# Mutating an antibody Fv against an Arm DNA-binding domain

The target comes from an Arm DNA-binding domain-containing protein of Pseudomonadota: MNKLNARKVVTIKTPGYHSDGGGLYLQVSPTLSKSWIFKFVRNKKATEIGLGSFVDISLEVAREQASEYRKL

The starting Fv is: VH: QVQLQQSGAELAKPGASVNLSCKASGYDFLLQPMHWVKQRPGQGLEWIGYIIPLIGRASYNQQFKDKATLTADKSSSTAYMQLSRLTYEDSSVYYCARLVFDFDKNINALDVWGTGTTVTVSS VL: DVLMTQIPLSLPVSLGDQASISCRSSQNPDDNNVYIEREWYLQKPGQSPKLLIYKVSNRASGVPDRFSGSGSGTDFTLKISRVEAEDLGVYYCFQRSESGKTFGSGTKLEIK

In silico complex, binder last:
């Protein structure tokens, strides 16, 4: 858990999924937009949902959202 | 048909507080941030802040941090904004606006706005 | 502190004219390595704002193709290829970043 930090989230340019642990990822698009993704397994199937964009959702807030989703 | 229904006009005296409501329908209220925006008569838009209903966490424009308090009631799909210690400068129309975030449709913006609530502060 | 300068403040036109509205941000995403979202909103008289453009250049649902957005660096622009009566009102740019969310001052599009 907590593999990312606030400075790294701001500066990452590499497209792809960057794990924070516990199912939370920062997804960086080829156009360098940044989105929070929560991945989990449901009915033996990998599932992901978007938690929001980095412009609106900080790392700390994304972690809180992910924590709430883990309880479900 | 996403809709945001805002509470009716408020008339208040200086120093009082008012509580504005924004009832959401037609989408999953918990998943999308709710933003609030101020517009003084005949003037432009000012961003106040947002709330994330799922976790009850709000973020504020620094100018409004001591003025506005944002909350959400999950069971009624309603966001609230309390304005405290009202002054004449708080006389404005206040909008709620949903921020849609949809990764598959590549949209991230304030796509639905409420009709606004007029607050008038007068002696 | 992001400063947003929107020009012009008033834009009188004749119907059928081309119109251009610009915003300049003190924050340059290319220079500061900052992820930014940029949008345009139209507020018609007596109405709430409505989304026109998101992610610099994408038209919202139901927005005619005479509206186009562009921009790079500190500047972004909304263009209307042929102004119609339904386009009149006040246009606001909006920039969102991790550090702030700022509206432009508005541009009133009105008939000469």
């Amino acid at each position: 858990m907590n593999k990312l930090n606030a400075r790294k989230v701001v500066t990452i340019k590499t497209p792809g999924y960057h794990s924070d642990g516990g199912g939370l990822y920062l997804q960086v698009s080829p156009t360098l937009s940044k989105s929070w993704i929560f991945k989990f397994v449901r009915n033996k199937k990998a599932t992901e949902i978007g938690l929001g964009s980095f412009v609106d959702i900080s790392l700390e807030v994304a972690r809180e959202q992910a924590s709430e989703y883990r309880k479900l | 048909q996403v809709q945001l229904q805002q509470s009716g006009a408020e008339l208040a005296k200086p120093g009082a507080s008012v509580n504005l409501s924004c009832k959401a329908s037609g989408y999953d209220f918990l998943l999308q941030p709710m933003h609030w925006v101020k517009q003084r008569p005949g003037q432009g838009l000012e961003w106040i802040g947002y709330i994330i209903p799922l976790i009850g966490r709000a973020s504020y424009n620094q100018q409004f941090k001591d003025k506005a308090t944002l909350t959400a009631d999950k069971s009624s799909s309603t966001a609230y904004m309390q304005l405290s210690r009202l002054t004449y400068e708080d006389s404005s129309v206040y909008y709620c606006a949903r921020l849609v975030f949809d990764f598959d449709k590549n949209i991230n913006a304030l796509d639905v706005w409420g009709t606004g609530t007029t607050v008038t502060v007068s002696s | 502190d992001v400063l947003m300068t929107q020009i012009p403040l008033s834009l009188p036109v004749s119907l059928g004219d081309q119109a251009s509205i610009s915003c300049r941000s003190s924050q340059n995403p290319d220079d500061n390595n900052v992820y930014i979202e940029r949008e345009w909103y139209l507020q018609k008289p007596g109405q709430s704002p409505k989304l026109l453009i998101y992610k610099v250049s994408n038209r919202a649902s139901g927005v005619p193709d005479r509206f186009s957005g562009s921009g790079s660096g500190t500047d972004f622009t909304l263009k209307i290829s042929r102004v119609e009566a339904e386009d009149l009102g006040v246009y606001y740019c909006f920039q969102r970043s991790e550090s702030g969310k700022t509206f432009g001052s508005g541009t009133k599009l009105e008939i000469k």

The site centers on the target's F54–I57 loop, flanked by strands carrying S35 and G50–S53 and a helix carrying E60 through Y69. Binder residues take H: for heavy or L: for light, and target residues have no prefix. Numbering is sequential along each chain.

All structures and binding outcomes here are computed, and none has been checked by experiment. Each round mutates the template, meaning the best design so far.

## Round 1: H:L54A/H:N108S

H:L54 lies against Q65, E68 and Y69, while H:N108 hydrogen-bonds to S53. In the prediction, the pair renders the binder less sticky, so the template stays. H:A54 only grazes E68, and H:S108 loses the hydrogen bond. Both side chains probably fall short of their partners, though their effects cannot be separated here.

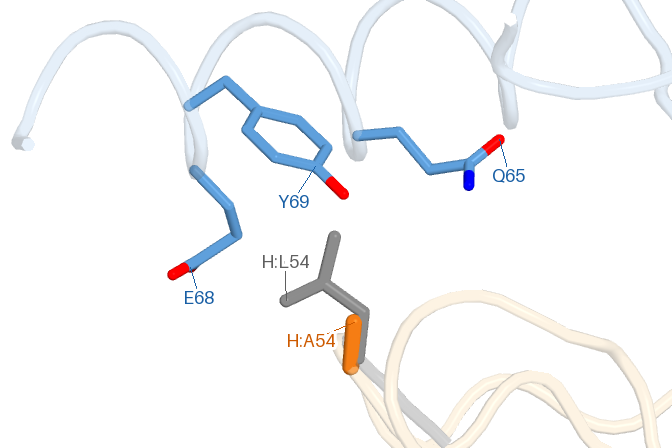
H:L54A beside Q65, E68 and Y69, with the old side chain gray, the new one orange and target residues blue. The close-ups each come from a single predicted structure, whose polar contacts are dashed; the text follows the consensus of the predictions, so the two can differ.

## Round 2: H:F103P

H:F103, in CDR-H3, rests on Q27. Predicted binding goes up, and the proline joins the template. It has no stable target contact itself, but L:K101 gains a salt bridge with D56 as H:L54 leaves Q65. Proline restricts the backbone, so it may favor a useful loop shape.

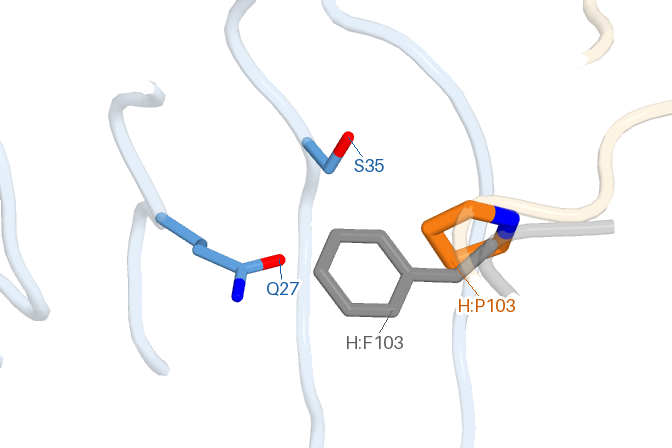
H:F103P near Q27 and S35.

## Round 3: H:L31F/H:I52N/L:Y35F

H:L31 touches Y69, and H:I52 touches I57 and Q65. L:Y35 lies along S33, K34 and V55 and hydrogen-bonds to S53. The set yields a looser modelled binder and is dropped.

H:F31 still meets Y69, H:N52 trades its packing for a hydrogen bond to Q65, and L:F35 shifts to V10, K34 and F54, losing the S53 bond. Removing nonpolar cover from I57 is one plausible cost.

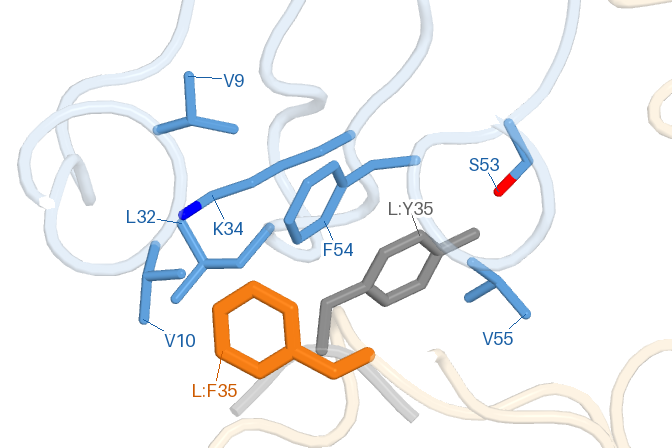
L:Y35F among V10, K34, S53, F54 and V55.

## Round 4: H:Y50F/L:S97V/L:K101R

H:Y50 leans on D56 and hydrogen-bonds to its backbone, while L:S97 skims V55. L:K101 bonds to the V55 backbone and pairs with D56. These mutations make predicted binding about the same, and the template is unchanged.

L:R101 keeps both polar interactions, L:V97 stays peripheral, and H:F50 loses its hydrogen bond. Arginine seems able to stand in for lysine, and the tyrosine hydroxyl looks dispensable.

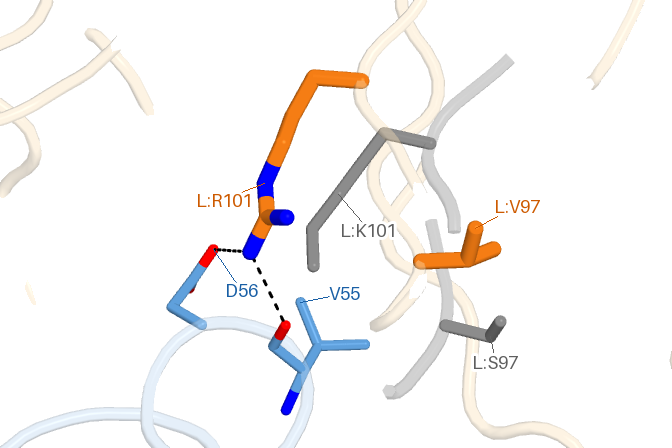
L:K101R and L:S97V beside V55 and D56.

## Round 5: H:R57K/L:N33Y

H:R57 forms salt bridges with E60 and E64 and rests on V61. L:N33 touches and hydrogen-bonds to K13. The modelled binder comes out no more or less sticky, so neither mutation is kept. H:K57 retains both bridges, and L:Y33 touches K13 without the hydrogen bond. Conserving the positive charge probably explains the tolerance.

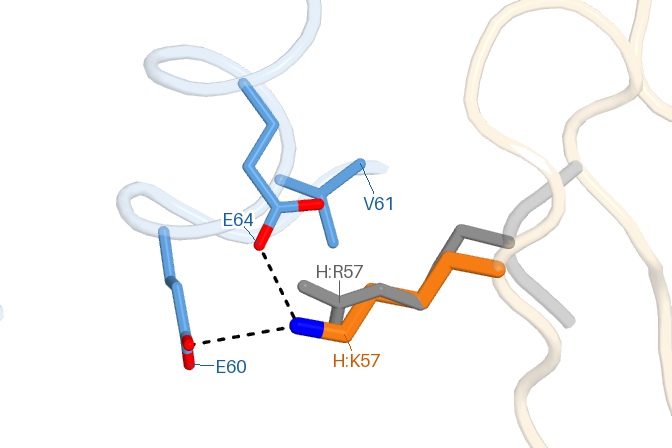
H:R57K facing E60, V61 and E64.

## Round 6: H:F101L/L:S97A

H:F101 covers S35, G50, G52 and S53, whereas L:S97 hardly reaches V55. Computed binding goes down, and the template stands. H:L101 contacts G50, L51 and G52 but neither serine, and L:A97 remains marginal. Glycines leave a strand's backbone exposed, and a flat ring likely covers that surface better than a branched chain.

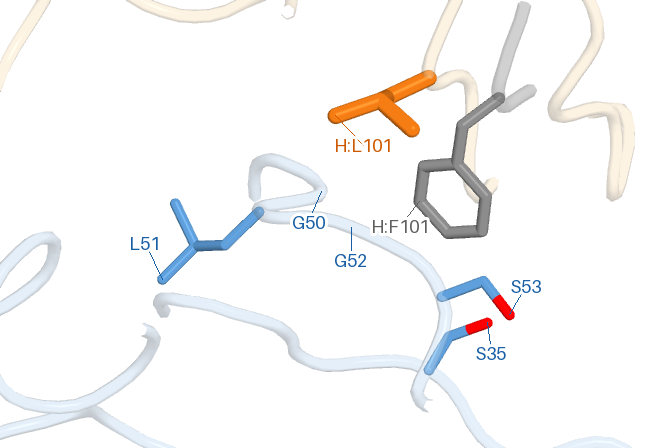
H:F101L over S35 and G50–S53.

## Round 7: H:I52L/L:E98P

H:I52 sits against I57 and Q65, and L:E98 against F54. The pair yields a tighter predicted binder, which becomes the template. H:L52 keeps I57, while L:P98 touches both F54 and V55. A compact nonpolar ring may suit that hydrophobic patch better than glutamate, although the leucine could also contribute.

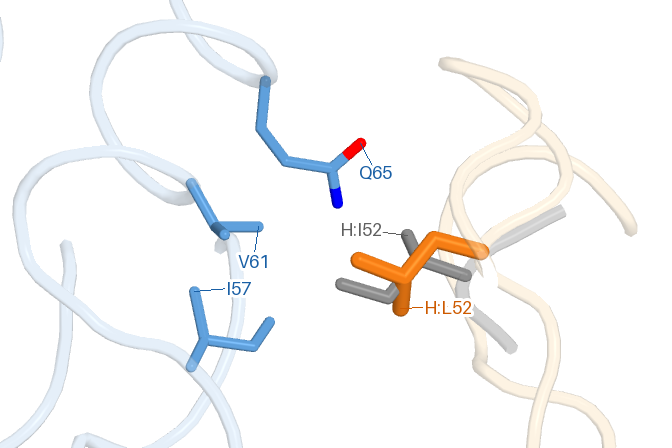
H:I52L near I57, V61 and Q65.

## Round 8: H:L54N/L:E37Y/L:S97Y

H:L54 lies on the helix around E68 and Y69. L:E37 contacts V55, which L:S97 only brushes. The mutations make modelled binding weaker and are discarded.

H:N54 makes only faint contact with the helix, L:Y37 reaches S53 and V55, and L:Y97 adds nothing despite its size. Lost helix packing is the likely cost, echoing round 1.

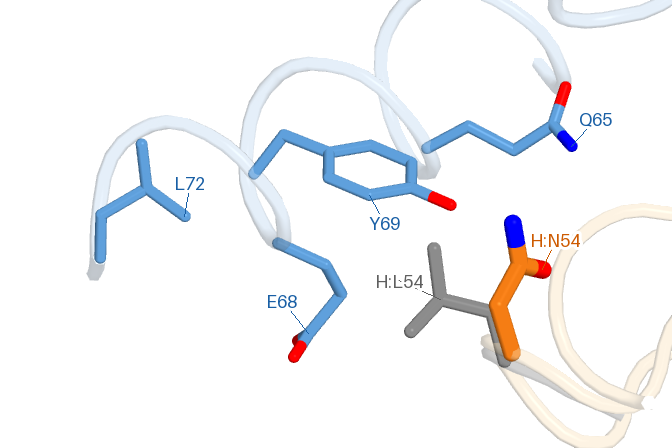
H:L54N beside Q65, E68, Y69 and L72.

## Round 9: H:L52I/L:E37L/L:P98I

H:L52 touches I57, L:E37 touches V55, and L:P98 spans F54 and V55. In the prediction, this set renders the binder far less sticky, so the template holds.

H:I52 regains Q65, and L:L37 still meets V55. L:I98 replaces the proline's packing with a backbone hydrogen bond to V55. Losing the ring's fit and rigidity may matter, but the contacts do not fully explain so large a drop.

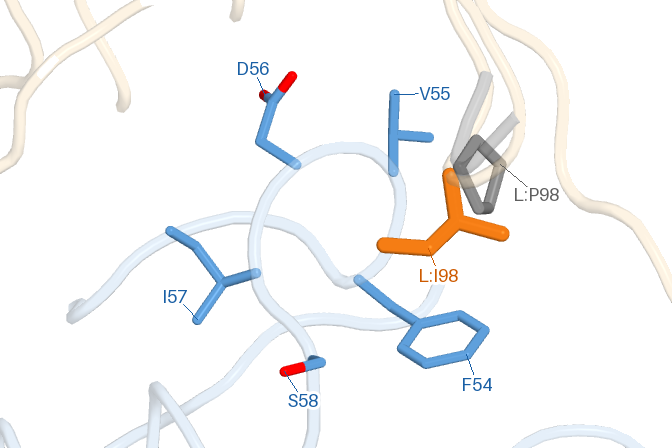
L:P98I along target residues F54–S58.

## Round 10: H:Y50F/H:N108S/L:Y35N

H:Y50 hydrogen-bonds to the D56 backbone, H:N108 now only skims S53 and D56, and L:Y35 rests on S33 and V55. Predicted binding goes up, and all three mutations carry forward.

H:F50 presses against D56, H:S108 stays marginal, and L:N35 moves to F54. Elsewhere, L:V34 reaches L32, and framework residue H:K74 forms a salt bridge with E68. The smaller L:N35 may let CDR-L1 settle closer, though its effect is not isolated.

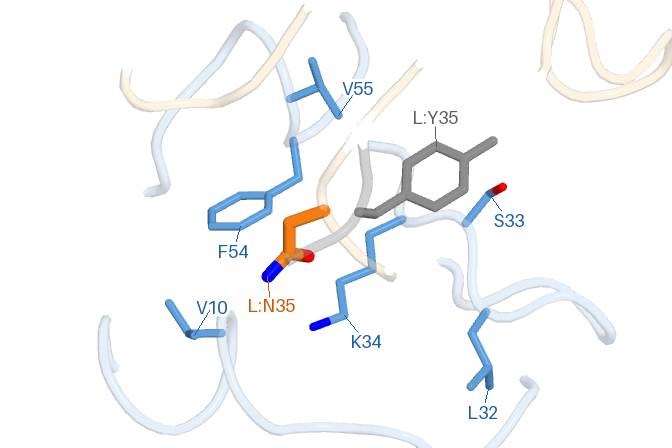
L:Y35N among L32, S33, K34, F54 and V55.

## Round 11: H:P103L

In this template, H:P103 nestles against I37 and G50. Leucine yields a binder predicted to be about equivalent, so proline stays. H:L103 touches the same residues, suggesting that either aliphatic side chain fits. A close approach between the negatively charged H:D104 and E48 disappears without evident benefit.

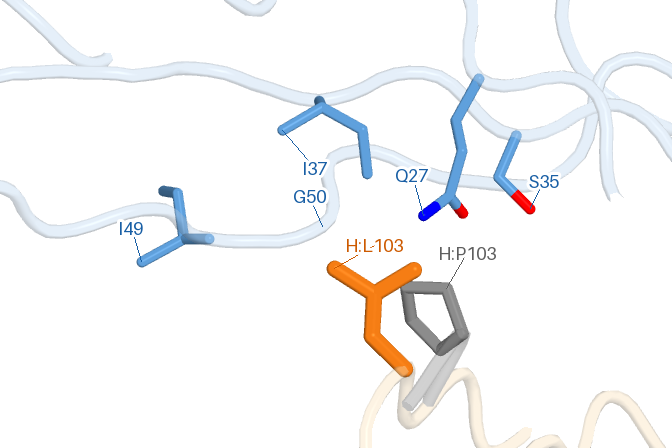
H:P103L near I37, I49 and G50.

## Round 12: H:I55L

H:I55 lies across E64, Q65 and E68. The swap makes computed binding essentially no different and is not kept. H:L55 covers the same residues, so branching seems unimportant here. Elsewhere, L:D31 gains a salt bridge with K13 while H:K74 loses its bridge with E68.

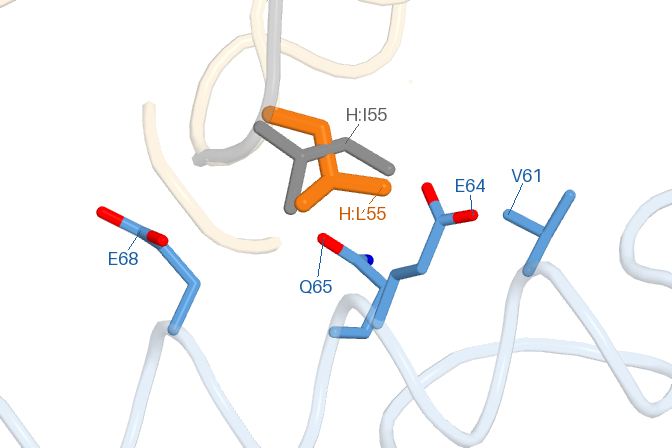
H:I55L beside V61, E64, Q65 and E68.

## Round 13: H:L31M/H:L99N/H:S108N

H:L31 contacts Y69. H:L99 sits at the fringe of D56, as does H:S108, which also grazes S53. Together the mutations render the modelled binder stickier, and it becomes the template.

H:M31 keeps Y69, H:N99 stays peripheral, and the restored H:N108 hydrogen-bonds to D56. That bond is the most visible explanation, but the other two mutations may share the credit.

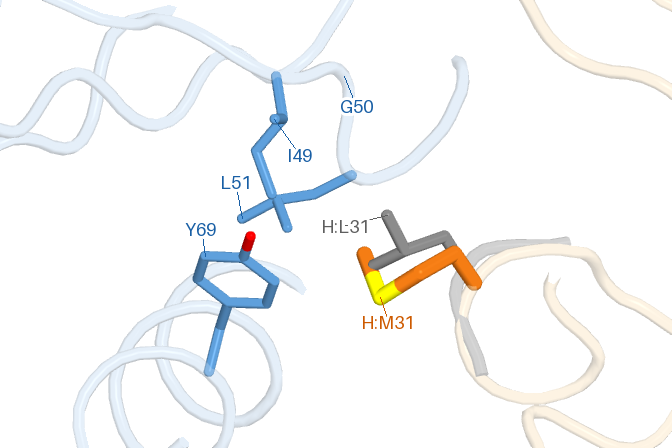
H:L31M near I49, G50, L51 and Y69.

## Round 14: H:F50G/H:N99A/L:N35R

H:F50 leans on D56, which H:N99 just reaches. L:N35 now hydrogen-bonds to K34 and the V10 backbone while touching F54. Expected binding goes down sharply, and the set is dropped.

Neither H:G50 nor H:A99 holds a target contact. L:R35 turns to F54 and V55, bonding to the F54 backbone, while L:P98 loses its packing on both. Glycine probably leaves a gap beside D56, and arginine may crowd out the proline.

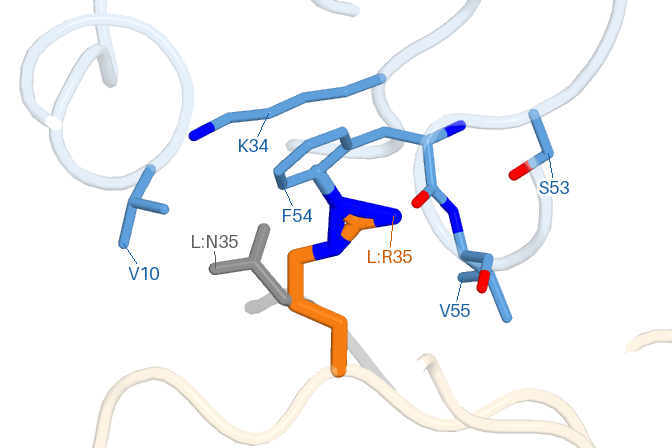
L:N35R among V10, K34, F54 and V55.

## Round 15: H:L54R/H:F101L/L:N35L

H:L54 touches E68 and Y69, and H:F101 covers S35 and G50–S53. L:N35 bonds to V10 and K34 and rests on F54. The combination yields a looser predicted binder, leaving the template in place.

H:R54 keeps its packing and adds a hydrogen bond to Y69. However, H:L101 retains only G52, and L:L35 touches K34 and F54 without hydrogen bonds. Reduced strand coverage and the lost polar contacts are the likely costs.

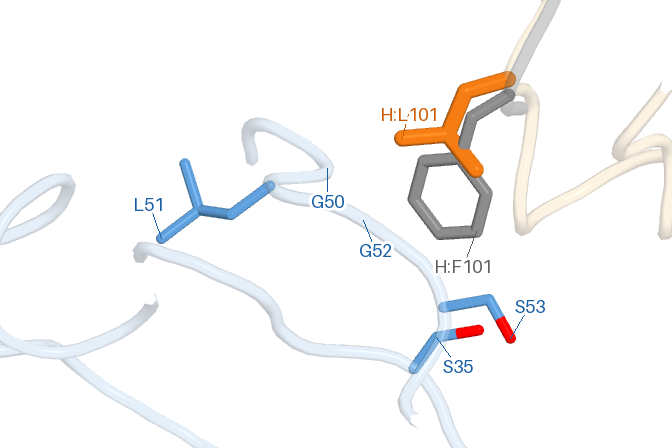
H:F101L against S35, G50, L51, G52 and S53.

## Round 16: H:R57I/L:I36V/L:P98F

H:R57 rests on V61 and pairs with E64, L:I36 brushes V55, and L:P98 covers F54 and V55. These mutations make modelled binding weaker and are not kept.

H:I57 loses the salt bridge, and L:V36 remains marginal. L:F98 shifts to S58 and makes a backbone hydrogen bond with V55, as isoleucine does in round 9. Both the missing charge and the lost proline packing could contribute.

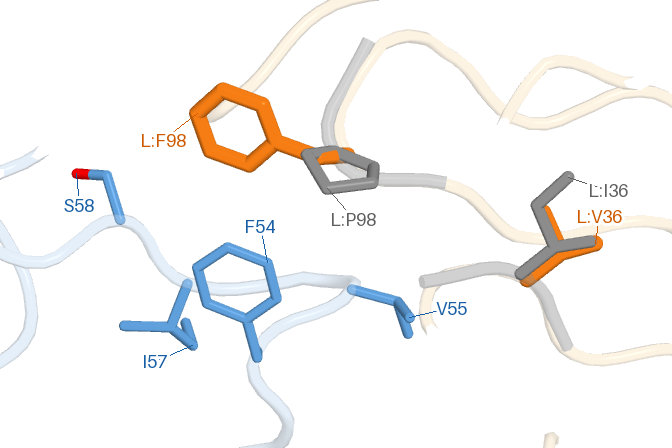
L:P98F and L:I36V near F54, V55, I57 and S58.

## The final design

The best design is the round 13 template: VH: QVQLQQSGAELAKPGASVNLSCKASGYDFLMQPMHWVKQRPGQGLEWIGFILPLIGRASYNQQFKDKATLTADKSSSTAYMQLSRLTYEDSSVYYCARNVFDPDKNINALDVWGTGTTVTVSS VL: DVLMTQIPLSLPVSLGDQASISCRSSQNPDDNNVNIEREWYLQKPGQSPKLLIYKVSNRASGVPDRFSGSGSGTDFTLKISRVEAEDLGVYYCFQRSPSGKTFGSGTKLEIK

It carries H:L31M/H:Y50F/H:I52L/H:L99N/H:F103P and L:Y35N/L:E98P. It is predicted to bind far better than the starting Fv, with a confidently modelled interface.

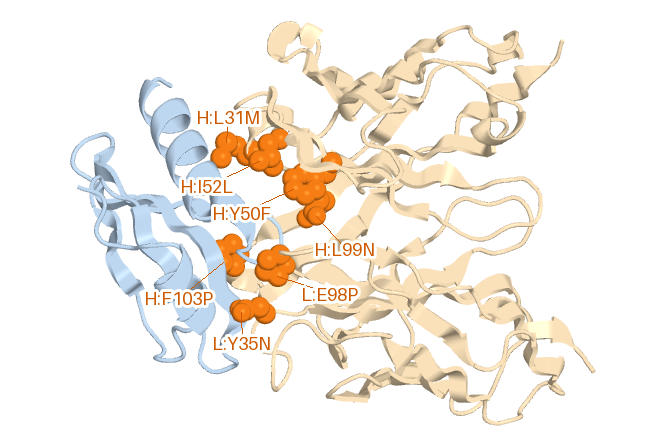
The final complex, with the target pale blue, the binder pale orange and side chains that differ from the start as orange spheres.

## What this target wants

Most mutations come in groups, so preferences at single positions are largely inferences. Around the target's F54–I57 loop, the predictions favor nonpolar packing from L:P98, H:F50 and H:L52. They also favor polar partners for D56: positive charges at L:R96 and L:K101, and a hydrogen bond from H:N108.

On the strands, they favor a flat aromatic at H:F101 and proline or leucine at H:103. Nearby, the small polar L:N35 links K34 to the V10 backbone. Along the helix, they favor aliphatic side chains at H:M31, H:L54 and H:I55, plus arginine or lysine at H:57 facing E64.

The changes to avoid are those that accompany weaker predicted binding: alanine or asparagine at H:54, asparagine at H:52, glycine at H:50, leucine at H:101, loss of the H:57 charge, bulky replacements for L:P98, and arginine or leucine in place of L:N35. Several of those designs gain a hydrogen bond while losing packing, which suggests that the predictions favor keeping this surface closely covered over adding an isolated polar contact.